Target, a leucine-rich repeat protein soc-2 homolog from Ditrysia (possibly a single domain): MDYGKIANNVLHWNYRGFTEFPLQCLHGEEDEITDIYLKENLISRIPSDIGKLNNLESLYLSGNDITELPREISKLTRLKCLDLSGNRLQYIPDEIGEVRNLKFLILDENEVCELPLRIAELRMLRYLSVCGNHVVDMVCF

Starting minibinder: DDDDELILEIPMKIRKKNGKIIYVYLYVLFKKTENGTRVADLYVSADNANEEDEEAVNELKSKLKGKTLAEVILLIREFVRKIKQ

The two are predicted to dock like this:
Amino acid sequence: MDYGKIANNVLHWNYRGFTEFPLQCLHGEEDEITDIYLKENLISRIPSDIGKLNNLESLYLSGNDITELPREISKLTRLKCLDLSGNRLQYIPDEIGEVRNLKFLILDENEVCELPLRIAELRMLRYLSVCGNHVVDMVCF
Amino acid sequence: DDDDELILEIPMKIRKKNGKIIYVYLYVLFKKTENGTRVADLYVSADNANEEDEEAVNELKSKLKGKTLAEVILLIREFVRKIKQ
Repeated sequence: MDYGKIANNVLHWNYRGFTEFPLQCLHGEEDEITDIYLKENLISRIPSDIGKLNNLESLYLSGNDITELPREISKLTRLKCLDLSGNRLQYIPDEIGEVRNLKFLILDENEVCELPLRIAELRMLRYLSVCGNHVVDMVCF
Repeated sequence: DDDDELILEIPMKIRKKNGKIIYVYLYVLFKKTENGTRVADLYVSADNANEEDEEAVNELKSKLKGKTLAEVILLIREFVRKIKQ
């Protein structure tokens, strides 16, 4: 599987057909990565080792098959933009409130029924979108 | 940085017990105040809503003014439960 080259601390992995988040290919380079583009892959799970990406600022995972966000997202203290649109998320963990630099949280086209109250702890937040995506159900309750 | 605003956008599709779907569009602007980040402006609209649903929407709009994000989330939860009855 071709993981591509790291260029300017950015991983260009859109449209690669990945079924797993390719963290293994970053061994020894975790501290150098600031941006990950994984749009339109086939990823169903974000591994707990995501927390090792200490300098991650942007994570683009739109158009995958992700069902949950691991609590280790809280370790991404430099994360500013998280795009999870077009996935299969049903809830957002309370630990999202610990991602203190988060400015943009895009949750459109998921299955999220409610927002965790700790999301109000995101003092840097500038945009939060939770557009409905259930044909027969409401997005929030 | 002097950007103290938060935008919350929640377009809702709510299926009632009778199978009818109403569409509620909520757009909320929050601004930082001495007492926390609070609703400063908002827009709420409903489509395919009956008179009772429109009354609930108007009540939500009234209750959201001046609220924190946590309070807004709780009020939306109450609103959705009321509509789905």

The site runs from about Glu114 to the end of the target chain. The binder's first strand pairs with the target backbone at Arg126, Leu128 and Val130, while its second helix covers target Leu117, Ile119 and Ala120 and reaches Glu114. The binder has 85 residues, and every target residue named here is numbered above 100.

All structures and effects below are computed predictions, with no binding measurements behind them. Each variant is made from and compared with the template, the best design up to that point.

The first variant combines Arg15 to Met, Leu69 to Tyr, Ile76 to Trp and Glu78 to Met, and is predicted to be tolerated, leaving the template unchanged. On the second helix, Leu69 rests against target Ile119 and Ala120, whereas Tyr hydrogen-bonds to the Ile119 backbone and touches Ala120 and Leu125. Met15 gives up a hydrogen bond to target Val136, and Trp76 and Met78 make no lasting contact. The binder shifts, with gains and losses that appear to cancel.

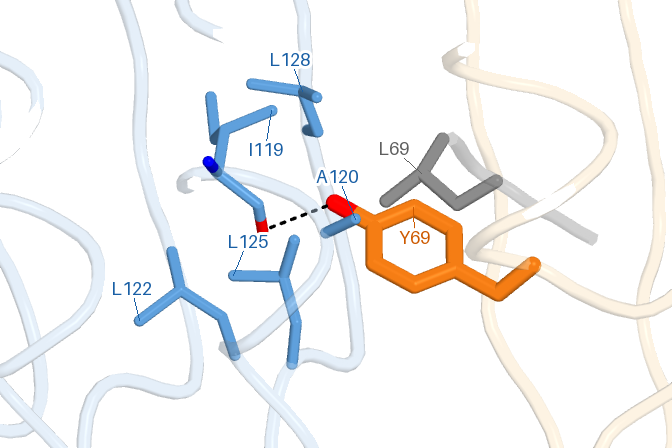
Leu69 to Tyr near target Ile119, Ala120 and Leu125, with the old side chain gray, the new one orange and target residues blue. The close-ups each come from a single predicted structure, whose polar contacts are dashed; the text follows the consensus of the predictions, so the two can differ.

Leu8 to Tyr, Glu9 to Leu, Leu74 to Met and Lys84 to Leu together are expected to reduce affinity. In the template, Leu8 meets target Leu128, Glu9 hydrogen-bonds to Tyr127 and Leu74 lies against Leu117. The variant cannot be placed reliably on the target, and no single mutation can be blamed.

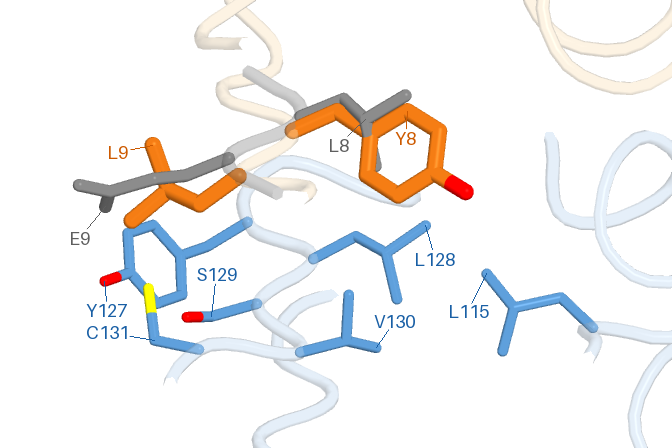
Glu9 to Leu and Leu8 to Tyr, with target Leu115 and Tyr127 through Cys131.

Ile14 to Val with Arg15 to Asp leaves predicted affinity about the same. The hydrogen bond to the backbone of target Val136 disappears, and Asp15 sits near the like-charged Asp137. That this costs so little suggests these two strand residues are peripheral.

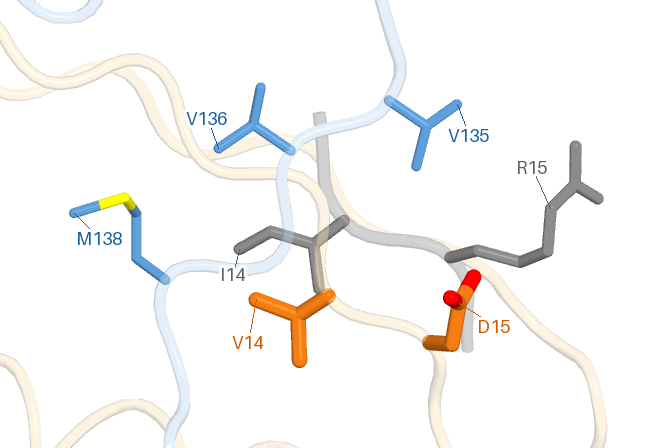
Arg15 to Asp and Ile14 to Val beside target Val135, Val136 and Met138.

Leu6 to Val, on its own, is predicted to be damaging. Leu6, on the first strand, nestles against target Leu125, Arg126 and Tyr127, and with Val no dependable binding mode emerges. Val is also hydrophobic and suits strands, so its shorter reach is the likely problem.

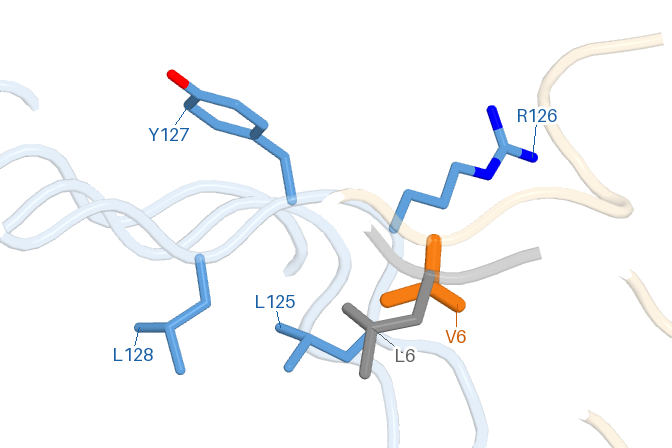
Leu6 to Val next to target Leu125 through Leu128.

Asp3 to Phe with Ala70 to Leu is expected to be neutral. In its loop, Asp3 forms a salt bridge with target Arg126, while Phe only grazes Arg123 and Met124. On the helix, Leu70 makes fuller contact with target Leu117 and Ala120 than Ala does. The two mutations may offset each other, or neither may matter much.

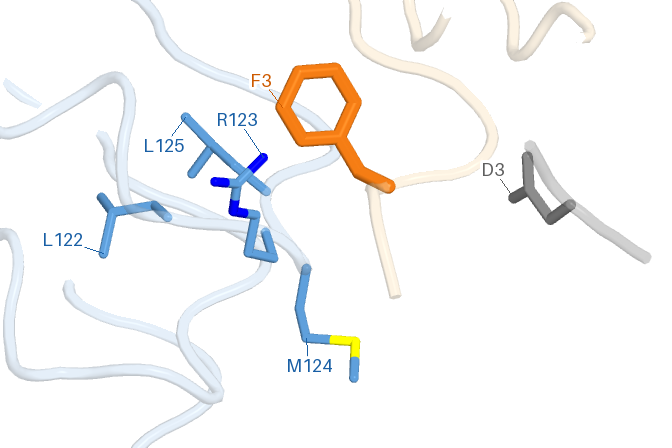
Asp3 to Phe near target Arg123 and Met124, with the old binder overlaid on the new pose.

Arg15 to Asp, now paired with Glu78 to Gln, is predicted to be tolerated. Asp15 again loses the hydrogen bond to target Val136, keeping only a faint contact, and position 78 stays clear of the target. Arg15 looks dispensable.

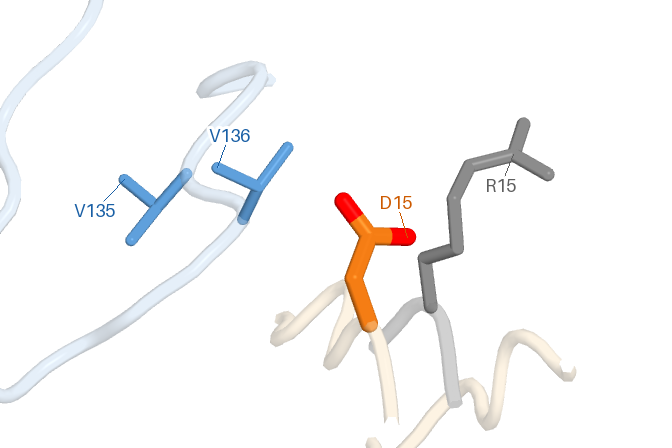
Arg15 to Asp with target Val135 and Val136.

Glu78 to Val alone has no appreciable effect on modelled affinity. Neither side chain engages the target from this helix position. The contacts of binder Lys13 with target Met138 and binder Val80 with target Phe141 vanish, as in the earlier neutral variants, so they probably contribute little.

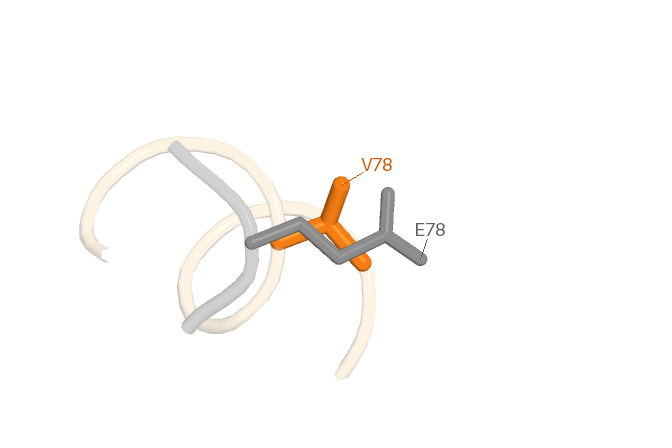
Glu78 to Val, with no target residue near enough to draw.

A variant carrying Asp3 to Tyr, Glu5 to Trp, Lys32 to Glu and Leu74 to Met is predicted to be damaging. It removes two acidic side chains near target Arg126, reverses a charge near Arg123 and alters a contact with Leu117. Its placement is too uncertain to separate these effects. Met74 has now appeared in two weaker-scoring variants, but never alone.

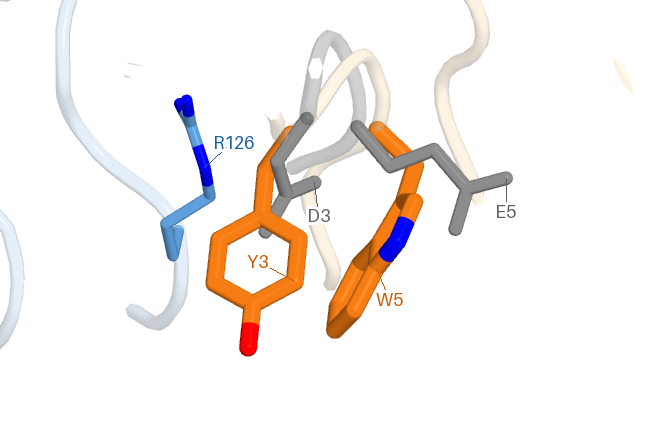
Asp3 to Tyr and Glu5 to Trp around target Arg126.

Leu6 to Thr with Arg77 to His is expected to reduce affinity. Arg77, on the second helix, forms a salt bridge with target Glu114 and a hydrogen bond to the Leu115 backbone, both hard for a shorter, mostly uncharged His to reproduce. The variant has no trustworthy pose, and Thr6, as short as Val, could account for the result by itself.

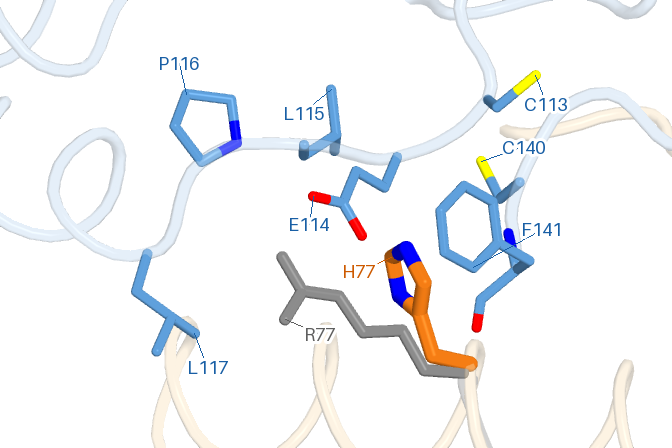
Arg77 to His near target Glu114 through Leu117, with the variant overlaid on the template's pose.

Leu8 to Phe with Glu54 to Leu is expected to enhance affinity greatly, and this variant becomes the template. Leu8 lies against target Leu128 only, whereas the larger ring spans Leu115 and Leu128, presumably burying more hydrophobic surface. Position 54, on the first helix, has no stable target contact before or after. Phe8 is therefore the likelier cause, although no variant isolates it.

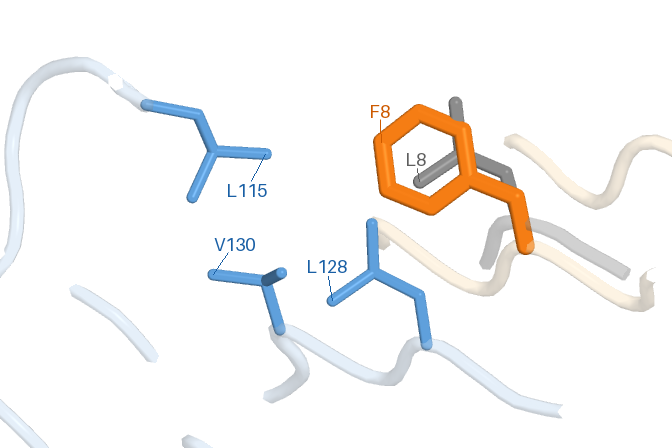
Leu8 to Phe among target Leu115, Leu128 and Val130.

Together, Glu9 to Ala, Leu69 to Met, Arg77 to Phe and Lys84 to Arg are predicted to be severely damaging. Ala cannot make the side-chain hydrogen bond to target Tyr127, and Phe cannot replace the polar links to Glu114 and Leu115. These losses are plausible causes, but the modelled complex is too uncertain to confirm them.

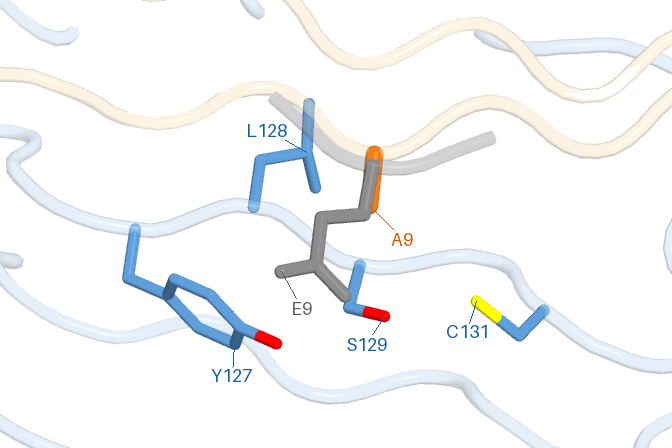
Glu9 to Ala facing target Tyr127, Ser129 and Cys131.

With Leu6 to Gly and Arg77 to Lys, predicted affinity falls sharply. Gly removes the side chain that rests on target Leu125 through Tyr127 and may loosen the strand. Lys keeps the charge that suits Glu114 but offers fewer hydrogen-bond donors than Arg. No reliable pose results, and the effects at positions 6 and 77 again cannot be told apart.

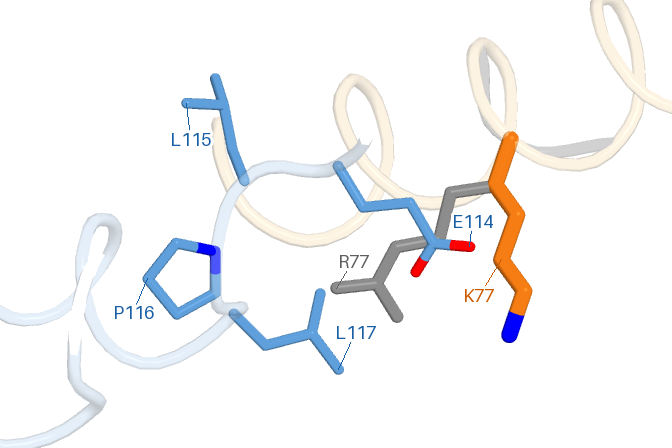
Arg77 to Lys near target Glu114 through Leu117, with the variant superimposed on the template's pose.

The combination of Asp3 to Glu, Glu9 to Lys, Lys65 to Met and Lys84 to Arg is predicted to be advantageous, and all four mutations enter the template. Lys9 keeps the strand pairing, the hydrogen bond to target Tyr127 and the contact with Ser129, and also reaches Cys131. Arg84 gains a hydrogen bond to the backbone of target Asp137. Glu3 loses the salt bridge to Arg126, and loop position 65 stays out of contact. The credit cannot be assigned, but position 9 evidently accepts either charge.

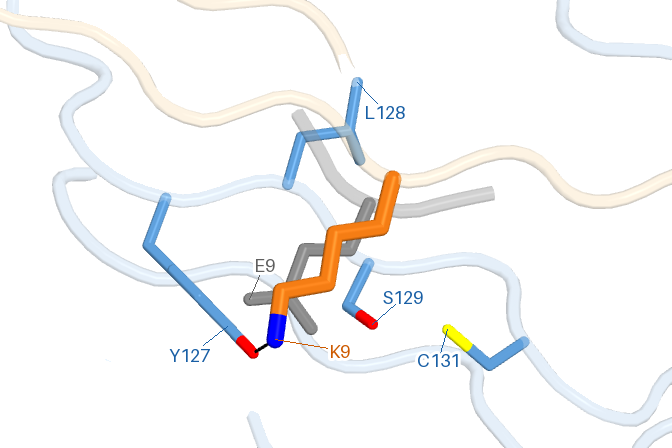
Glu9 to Lys alongside target Tyr127, Ser129 and Cys131.

Lys9 to Val alone is expected to reduce affinity substantially. Val preserves the backbone pairing and still touches target Tyr127, Ser129 and Cys131, but the hydrogen bond to Tyr127 is gone. This suggests a need for a long side chain with a polar tip, which also fits the results with Glu, Leu and Ala here.

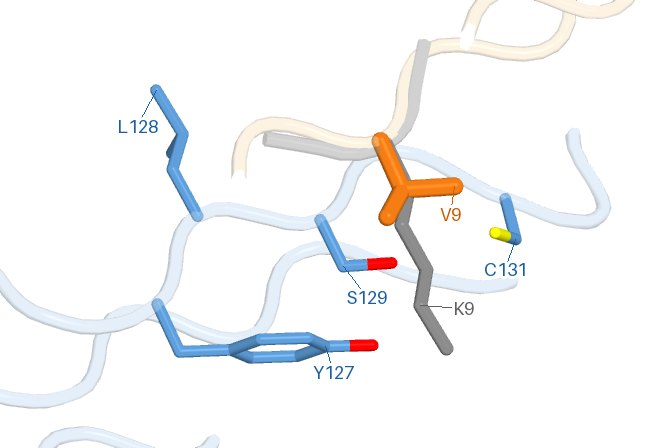
Lys9 to Val opposite target Tyr127, Ser129 and Cys131.

Leu74 to Val is predicted to be tolerated, and the template keeps Leu. The shorter side chain only brushes target Leu117, so close contact from this helix position seems unnecessary.

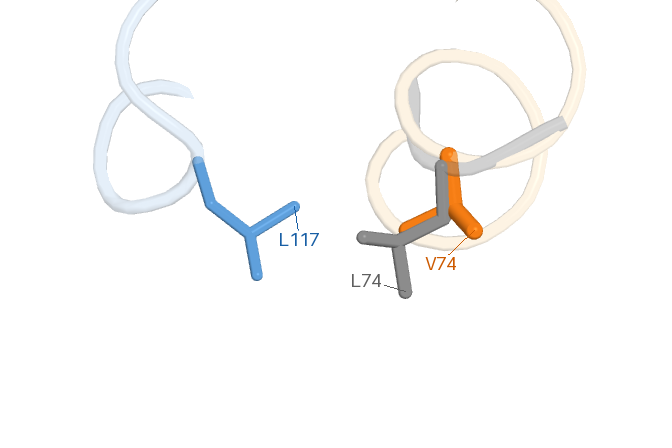
Leu74 to Val beside target Leu117.

For Arg84 to Gly, computed affinity is essentially unchanged, and Arg stays. The hydrogen bond to target Asp137 is lost at no evident cost, which argues against Arg84 as the source of the earlier four-mutation gain.

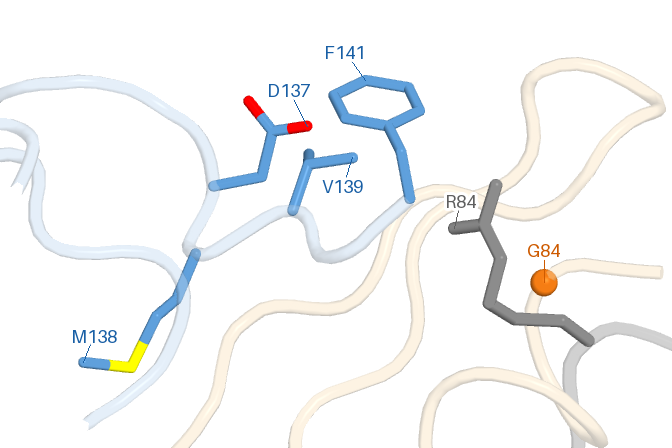
Arg84 to Gly near target Asp137, Met138 and Phe141.

Pro11 to Gly is expected to enhance affinity and is carried forward. Pro touches target Cys131 but has no backbone NH to donate. Gly forms a backbone hydrogen bond with target Val130, and binder Tyr25, on the second strand, now lies against Cys131. The gain probably comes from extending the strand pairing, perhaps helped by this new contact.

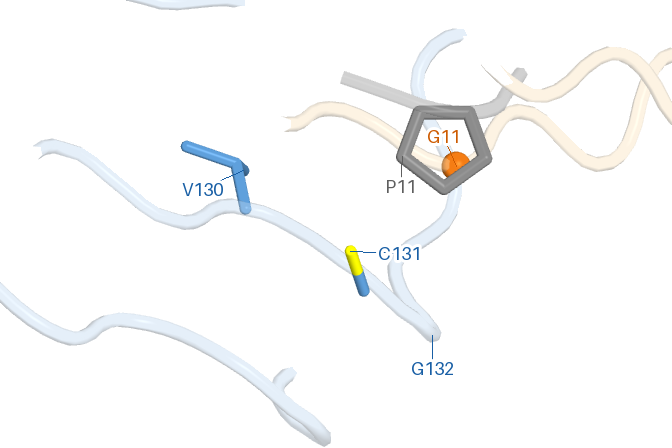
Pro11 to Gly with target Val130, Cys131 and Gly132.

This variant is the best design overall, with a confidently modelled interface and a large predicted improvement on the start. It carries Glu3, Phe8, Lys9, Gly11, Leu54, Met65 and Arg84.

Final sequence: DDEDELIFKIGMKIRKKNGKIIYVYLYVLFKKTENGTRVADLYVSADNANEEDLEAVNELKSKLMGKTLAEVILLIREFVRKIRQ

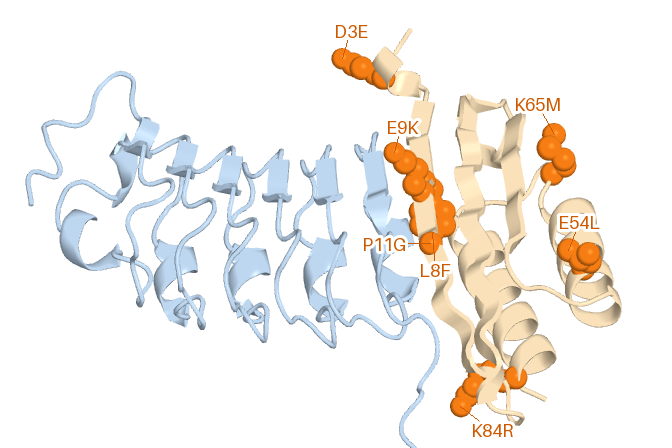
The final complex, with the target pale blue, the binder pale orange and side chains that differ from the start as orange spheres.

Against this target, the predictions favor a binder strand that pairs with the backbone from Arg126 to Val130 through binder positions 7, 9 and 11. Along it they favor Leu at 6, probably Phe at 8 to span target Leu115 and Leu128, a long polar residue such as Lys at 9 to hydrogen-bond with Tyr127, and Gly over Pro at 11. On the second helix, hydrophobic residues at 69, 73 and 74 cover target Ala120 and Leu117. Arg77 seems worth keeping opposite Glu114, though it is never mutated alone. Positions 15, 78 and 84 appear permissive, and 74 accepts Val. The predictions weigh most clearly against shortening the side chain at 6 or placing a short, nonpolar one at 9.